Fitting a minibinder to 8-oxo-dGTP diphosphatase

This site on a bacterial 8-oxo-dGTP diphosphatase mixes greasy side chains with exposed backbone and charged groups. A binder has to cover the nonpolar surface while offering partners to the polar atoms that it takes away from water. All the structures and binding effects here come from computation, with no measurement behind them.

The target sequence is MLRVVVGLVCNSHKQILIALRGEQQHQGGLWEFPGGKLEPGENESDGLIRELQEELDITVTDSKFFLTTSFDYRDKFVELSVYKVKAFLGEPAGNEGQELRWVCINDLDCEDFPAGNGPIILALKKTMN

The starting binder, 87 residues long, is VTAEELRRIMRTGTPEEIRRLFEEFMESDEDDDEENFNAFLTMVQGYEQIRYGSDESRESVARMFGRSIEEVEELFRAFFDAVKEYQ

Computed backbone of the complex, before any changes:
Amino acid sequence: MLRVVVGLVCNSHKQILIALRGEQQHQGGLWEFPGGKLEPGENESDGLIRELQEELDITVTDSKFFLTTSFDYRDKFVELSVYKVKAFLGEPAGNEGQELRWVCINDLDCEDFPAGNGPIILALKKTMN
Amino acid sequence: VTAEELRRIMRTGTPEEIRRLFEEFMESDEDDDEENFNAFLTMVQGYEQIRYGSDESRESVARMFGRSIEEVEELFRAFFDAVKEYQ
């Protein structure tokens, strides 16, 4: 099982931060929520802080567990632990060269994301309106 | 709205019934039943898993509900589309 943490970064306008995957993905690119694989022995809080620092150049100072969801990609089974980022220092920037966008939660479209992200989008639409 | 009602509709219901159930779920003010909430998240996951999965896993899901693959996929798609269209 592969363990992944995901950070949901919202602003005061009910927008969520998403990042564009590399150009070698499907045409038009696929979007993803910030996050990444936990390292061996790393707890979810530390992993969330590390990944968002690496990807977005922000320091998470407060987060809250949102949900866990899993997906079978045939060659691996992934468990996503998703956190709402309640507070952070810095301004999000694409540290890895990725394009970032703020998108209204109601405009999130599961088909614009890799398989496995649909439950996150439903939960956002249910709980953040 | 309950996980039992969702399962019943998956076995014998229609895309319109799935959409109605989705609306009832979204209009609920309380999220006091984690099992029901997770059942609805699983509907979206199920559609994604069927689309990503093998023909064998698709047939296994259809057999679970006693319906054709086409009928089951239509129900999952209706739910998925409802999530996408929700304003």
């Amino acid at each position: 099982m592969l363990r992944v943490v995901v950070g949901l970064v919202c602003n005061s306008h009910k927008q969520i931060l998403i990042a564009l995957r590399g150009e070698q993905q499907h045409q038009g690119g696929l979007w993803e929520f910030p996050g990444g694989k936990l390292e061996p022995g790393e707890n979810e809080s530390d992993g969330l802080i590390r990944e968002l620092q690496e990807e977005l150049d922000i320091t998470v100072t407060d987060s809250k567990f949102f949900l866990t969801t899993s997906f079978d990609y045939r060659d691996k089974f992934v468990e996503l632990s998703v956190y709402k980022v309640k507070a952070f220092l810095g301004e999000p920037a694409g540290n890895e060269g990725q394009e970032l966008r703020w998108v209204c939660i109601n405009d999130l479209d599961c088909e614009d994301f890799p398989a496995g992200n649909g439950p996150i989008i439903l939960a956002l639409k249910k709980t953040m309106n | 709205v309950t996980a039992e009602e969702l399962r019943r509709i998956m076995r014998t219901g229609t895309p319109e019934e799935i959409r109605r159930l989705f609306e009832e779920f979204m209009e609920s003010d309380e999220d006091d039943d984690e099992e029901n909430f997770n059942a609805f998240l699983t509907m979206v996951q199920g559609y994604e898993q069927i689309r990503y999965g093998s023909d064998e896993s698709r047939e296994s899901v259809a057999r679970m509900f006693g319906r054709s693959i086409e009928e089951v996929e239509e129900l999952f798609r209706a739910f998925f589309d409802a999530v996408k269209e929700y304003q």

The binder's third helix runs from the target's helix at N117 to T127 across to its strand at F66 to Y73. The second helix meets target K125 and K126, and the fifth sits by target D109 to E111. Each round mutates the best design so far and is compared with it.

The first round makes E48L in the third helix, where the glutamate packs against target F71, A115 and G116 and hydrogen-bonds to the backbone of G116 and G118. Predicted affinity falls sharply, and no reliable bound arrangement emerges. Leucine cannot make those hydrogen bonds, so it probably leaves backbone groups covered but unsatisfied. E48 stays.

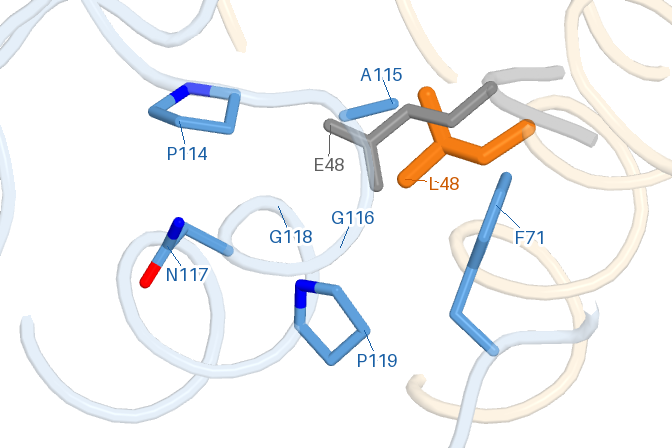
E48L near target F71 and P114 to P119, with the old side chain gray, the new one orange and target residues blue. Only one of the repeated predictions is pictured each time, with dashes for its possible hydrogen bonds; the text goes by what most predictions agree on, which may be fewer bonds.

Round two tries V44Y, one turn earlier, where valine rests on target G118 and L122. The calculation strongly disfavors it. Tyrosine keeps both contacts and adds target C110 and P119, but binder Q49 loses its hydrogen bond to target D72, and binder R77 its salt bridge to target E111. The ring seems too bulky for a place where the helices approach closely, and valine is retained.

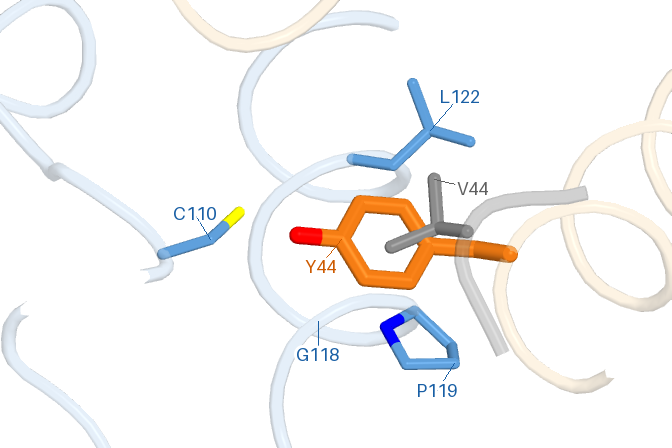
V44Y with target C110, G118, P119 and L122.

Round three takes the glutamate that bonds to the backbone of target G116 and G118 and makes E48T. The modelled interaction gets much weaker. Threonine touches only target F71, and although polar it is probably too short to reach the backbone. Taken with leucine, this suggests that the position needs both length and a hydrogen-bond acceptor, so the glutamate remains.

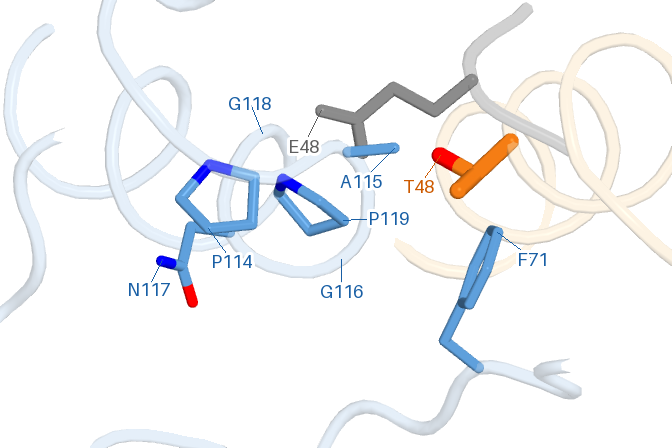
E48T beside target F71 and P114 to P119.

Round four makes S28W in the loop after the second helix, where the serine's backbone hydrogen-bonds to target K126. Predicted affinity falls a long way, the complex has no dependable placement, and the mutation is dropped. Tryptophan has the same backbone atoms, so the old contact does not explain this, though a large ring might distort the loop.

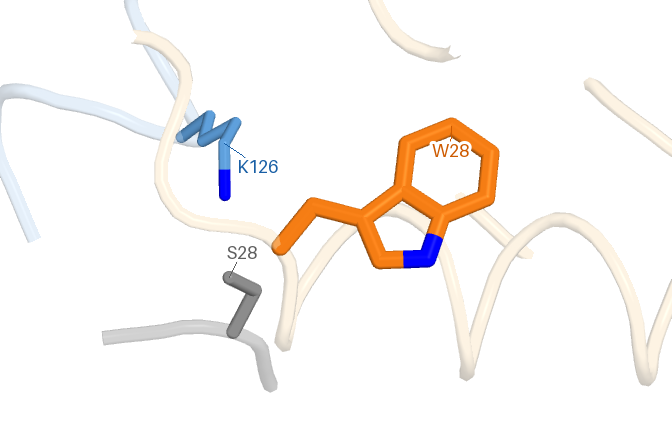
S28W and target K126.

Round five combines M26Y, S54Q, R77Y and F79V. In the second helix, M26 lies against target K125 and K126, while S54, in a loop, grazes target R74. In the fifth helix, R77 pairs with target E111 and F79 touches target L122. The set is disfavored by the calculation and left behind. The binder shifts, its Y26 keeps only target K126, its Q54 settles against target R74, and its Y77 and V79 find no lasting partner. The lost salt bridge and packing could both matter, but their effects cannot be separated.

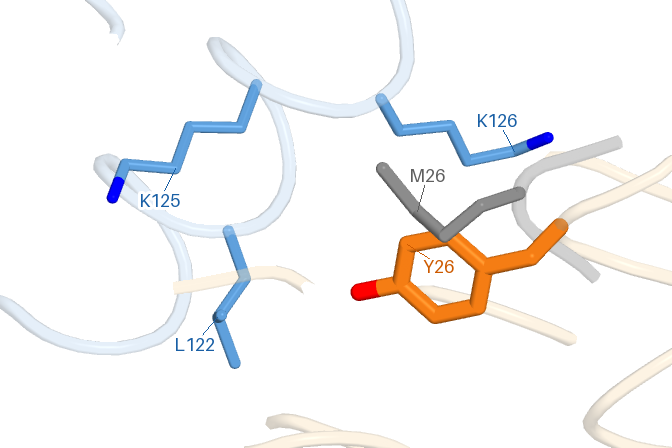
M26Y with target L122, K125 and K126.

Round six brings S28W, L41I, Q49F and G53Y. In the third helix, L41 contacts target P119, L122 and A123, and Q49 contacts target F71 and bonds to the backbone of D72. Among the loop residues, S28 bonds to target K126 and G53 brushes target R74. The modelled interaction gets far weaker, with no trustworthy docking, and none is kept. S28W does this by itself, so we learn little about the other three.

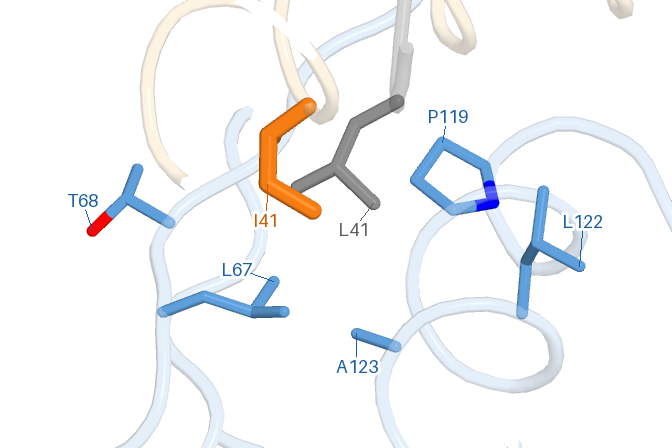
L41I among target L67, T68, P119, L122 and A123.

In round seven the mutation is Y52S, late in the third helix. The tyrosine lies against target F71 and Y73, and its backbone bonds to target R74. The calculation disfavors serine heavily and gives no convincing bound structure. Losing the ring presumably removes aromatic packing that holds this end of the helix down. Y52 stays.

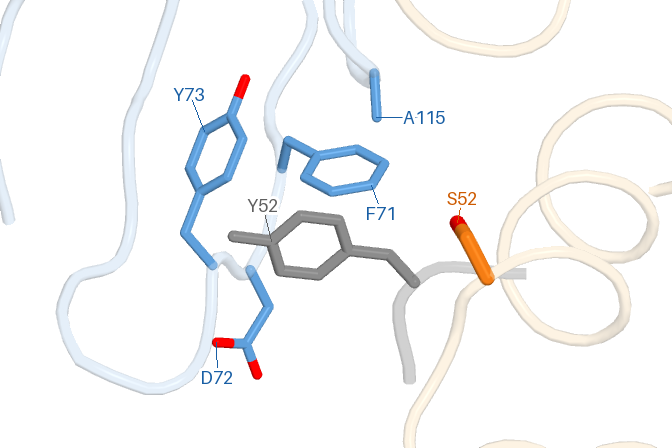
Y52S, laid onto the earlier design's pose, with target F71, D72, Y73 and A115.

Round eight tests F80W in the fifth helix, where phenylalanine covers target C110 and E111. Predicted affinity rises, making this the best design so far. Tryptophan itself contacts only target C110, but binder E48 gains a hydrogen bond to the backbone of target N117, and binder Q87 gains one to target D109. Binder L41 moves from target L122 and A123 toward L67. The larger ring may help by reseating the binder slightly.

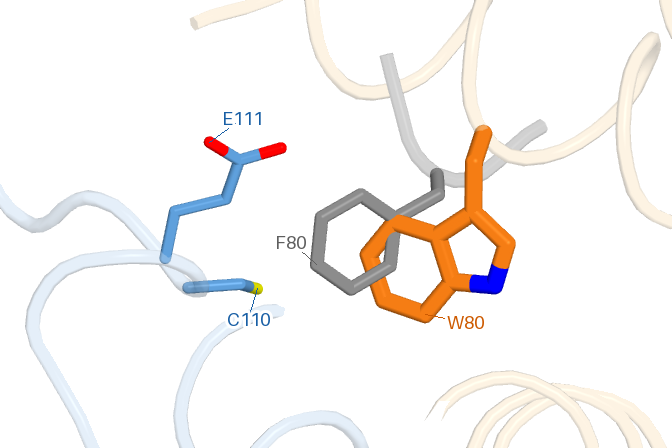
F80W against target C110 and E111.

Round nine adds L6V, S54Q, F79W and K84R. L6, in the first helix, has no regular target contact, S54 and F79 only skim target R74 and L122 respectively, and K84, in the fifth helix, forms a salt bridge with target E111. The modelled interaction gets stronger, and all four are carried forward. Binder R84 keeps the bridge and also packs against target E111, as binder W80 now does, while the other three remain peripheral. Arginine's broad charged group plausibly suits this acidic patch, though no single mutation can take the credit.

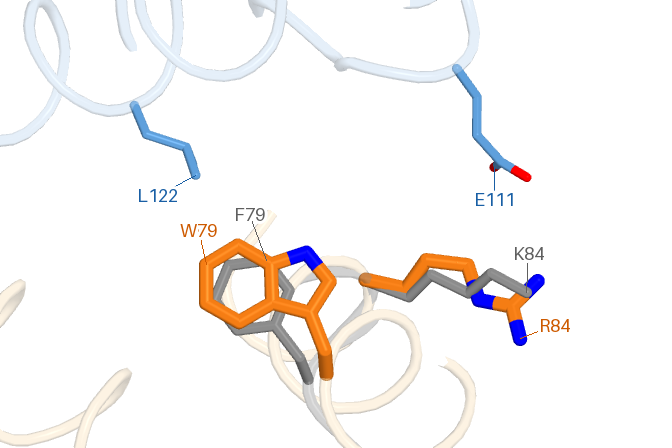
K84R and F79W with target E111 and L122.

Round ten pairs E30K with R84E. The loop residue E30 makes glancing contact with target K126, and R84 holds the salt bridge to target E111. Predicted affinity falls, so neither is adopted. Binder K30 has no settled contact, and binder E84 puts a negative charge next to target E111. Repulsion is a likely cost, but both mutations reverse a charge and either could contribute.

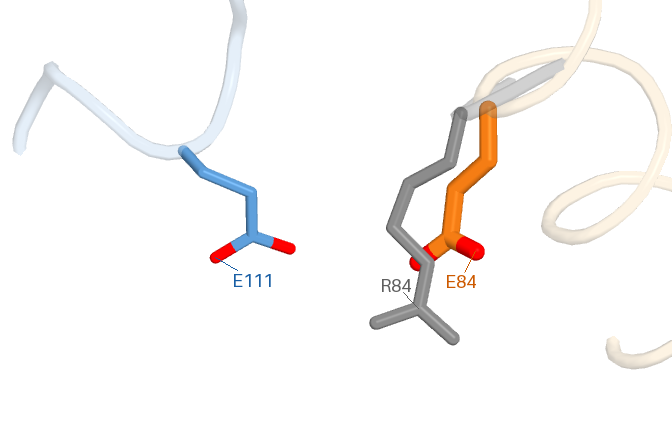
R84E beside target E111.

Round eleven makes M10R, F25Y, F40M and Y86H. M10 and F40, in the first and third helices, have no consistent target contact. F25, in the second, packs against and bonds through its backbone to target K126, and Y86, in the fifth, leans on target K125. This combination is strongly disfavored by the calculation and discarded. Binder Y25 adds target L122, M40 just reaches that leucine, H86 trades its packing for a hydrogen bond to target N129, and R10 stays clear. These contacts do not account for so large a loss.

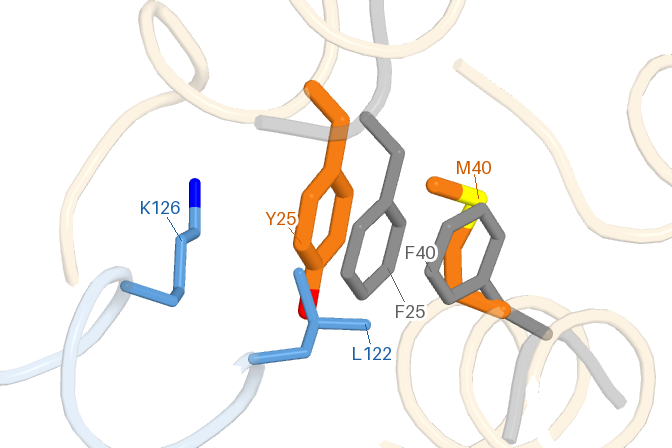
F25Y and F40M near target L122 and K126.

Round twelve tries M26L, at a methionine that now spans target L122, K125 and K126. The modelled interaction weakens greatly, and methionine is kept. Leucine reaches only target K126, and binder R51 loses a hydrogen bond to the backbone of target C110. Being nonpolar is apparently not enough, since a shorter, branched chain covers less of this patch.

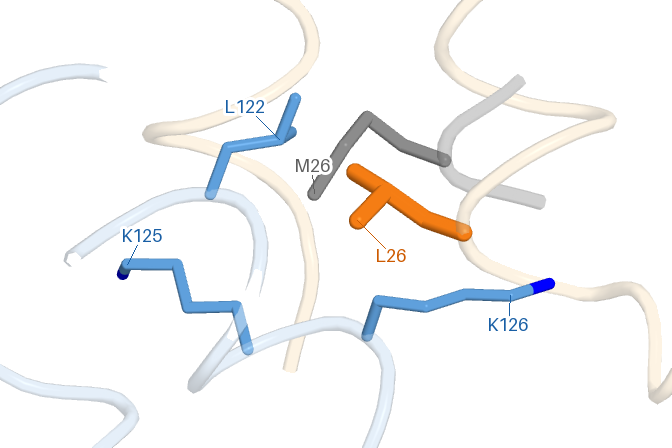
M26L with target L122, K125 and K126.

Round thirteen replaces the same methionine, on the same three target residues, with M26Q. Predicted affinity falls steeply, and M26 again stays. Glutamine only brushes target K126 and N129. Like tyrosine and leucine, it gives up target K125, suggesting that methionine's mix of length, flexibility and nonpolar character suits the hydrocarbon stems of the lysines.

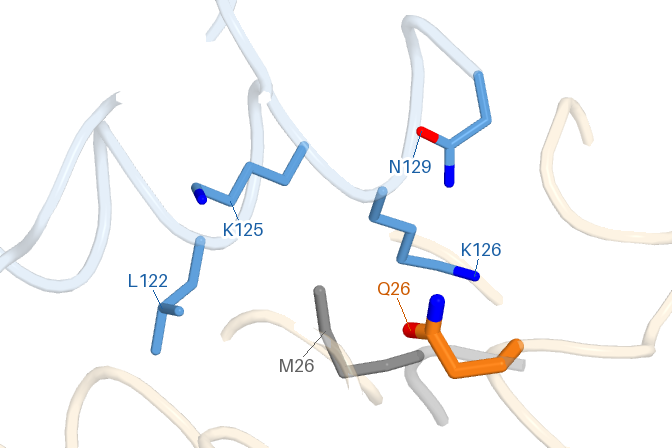
M26Q with target L122, K125, K126 and N129.

Round fourteen makes V44A and Q45N in the third helix. V44 now touches target G118, P119 and L122, and Q45 hydrogen-bonds to both the side chain and backbone of target S70. The calculation favors the pair, which gives a new best design so far. Binder A44 touches only target P119, while binder N45 keeps the backbone bond to target S70 and adds a bond to T69. Binder F37 gains target F66 and L67, and binder D31 gains target T127. Shorter side chains may let the helix settle closer, which fits the tyrosine result at position 44, but neither mutation is tested alone.

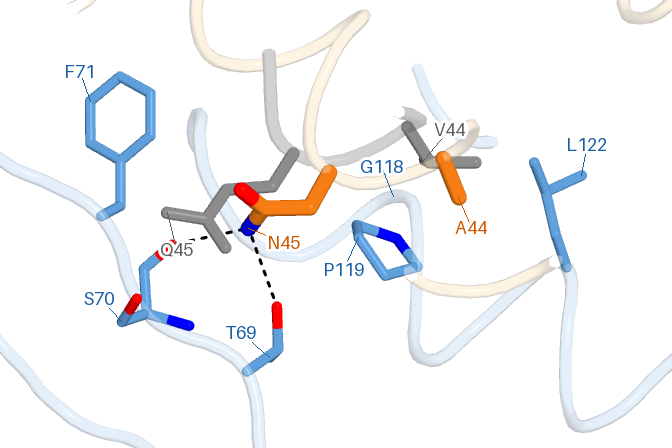
Q45N and V44A among target T69, S70, F71, G118, P119 and L122.

Round fifteen tests D31R, in the loop before the third helix. The aspartate lies against target K126 and T127 and forms a salt bridge with that lysine. The modelled interaction gets much weaker, and no binding position can be assigned with confidence. Arginine would turn an attraction into a repulsion, which is the likeliest explanation. D31 is retained.

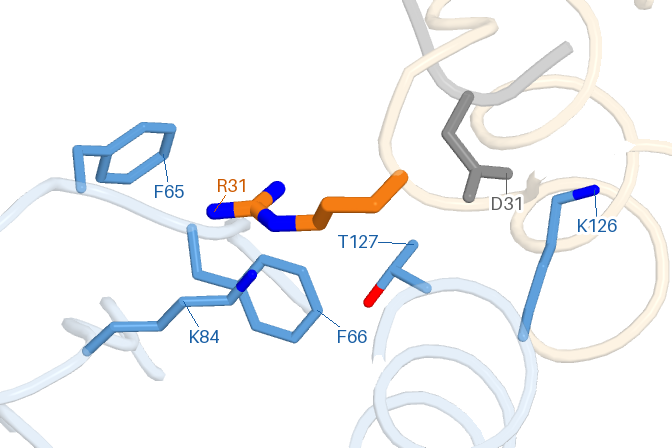
D31R, laid onto the earlier design's pose, with target F65, F66, K84, K126 and T127.

Round sixteen makes Q87H at the binder's C terminus, where glutamine packs against target D109 and hydrogen-bonds to it and to the backbone of C110. Predicted affinity falls markedly, and the mutation is not kept. Histidine rests on target K125 instead and makes neither bond, probably because its rigid ring cannot match the reach and geometry of the amide.

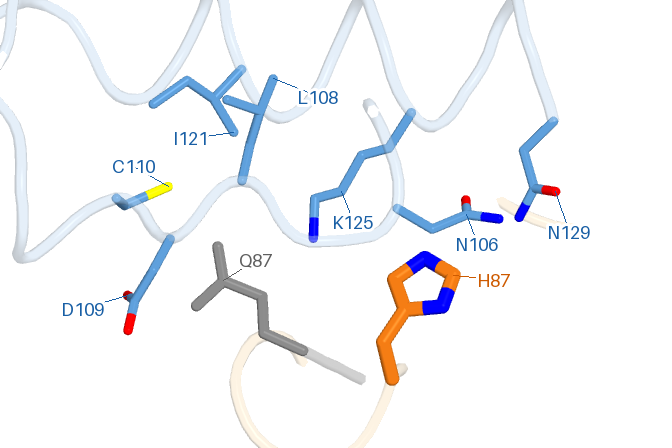
Q87H near target D109, C110 and K125.

The best design overall comes from round fourteen and carries L6V, V44A, Q45N, S54Q, F79W, F80W and K84R. Its predicted affinity is far higher than that of the starting binder, and its interface is modelled with confidence.

Its sequence is VTAEEVRRIMRTGTPEEIRRLFEEFMESDEDDDEENFNAFLTMANGYEQIRYGQDESRESVARMFGRSIEEVEELFRAWWDAVREYQ

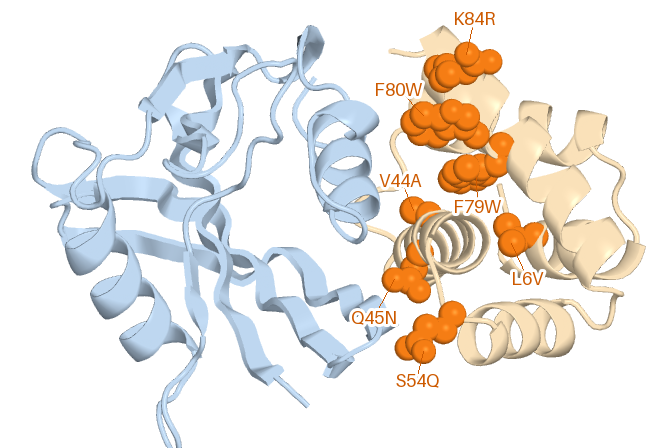
The whole final complex, with the target pale blue, the binder pale orange and side chains that differ from the start as orange spheres.

Against this target, the predictions favor a binder with glutamate at 48 to meet the backbone around target G116, an aromatic ring at 52 on target F71, and tryptophan at 80 on target C110. They favor methionine at 26 along target K125 and K126, aspartate at 31 opposite target K126, and glutamine at 87 for target D109 and C110. Alanine at 44 and asparagine at 45 are favored as a pair, alongside binder F22, F37, F40, L41 and V83, which cover target F66, L67, L122 and A123 in the final model. A positive charge at binder position 84 is a more tentative preference, since its salt bridge is not among the final contacts. The predictions argue against bulky rings at binder positions 28 and 44, like charges facing target E111 or K126, and replacements that give up hydrogen bonds to the target's exposed backbone.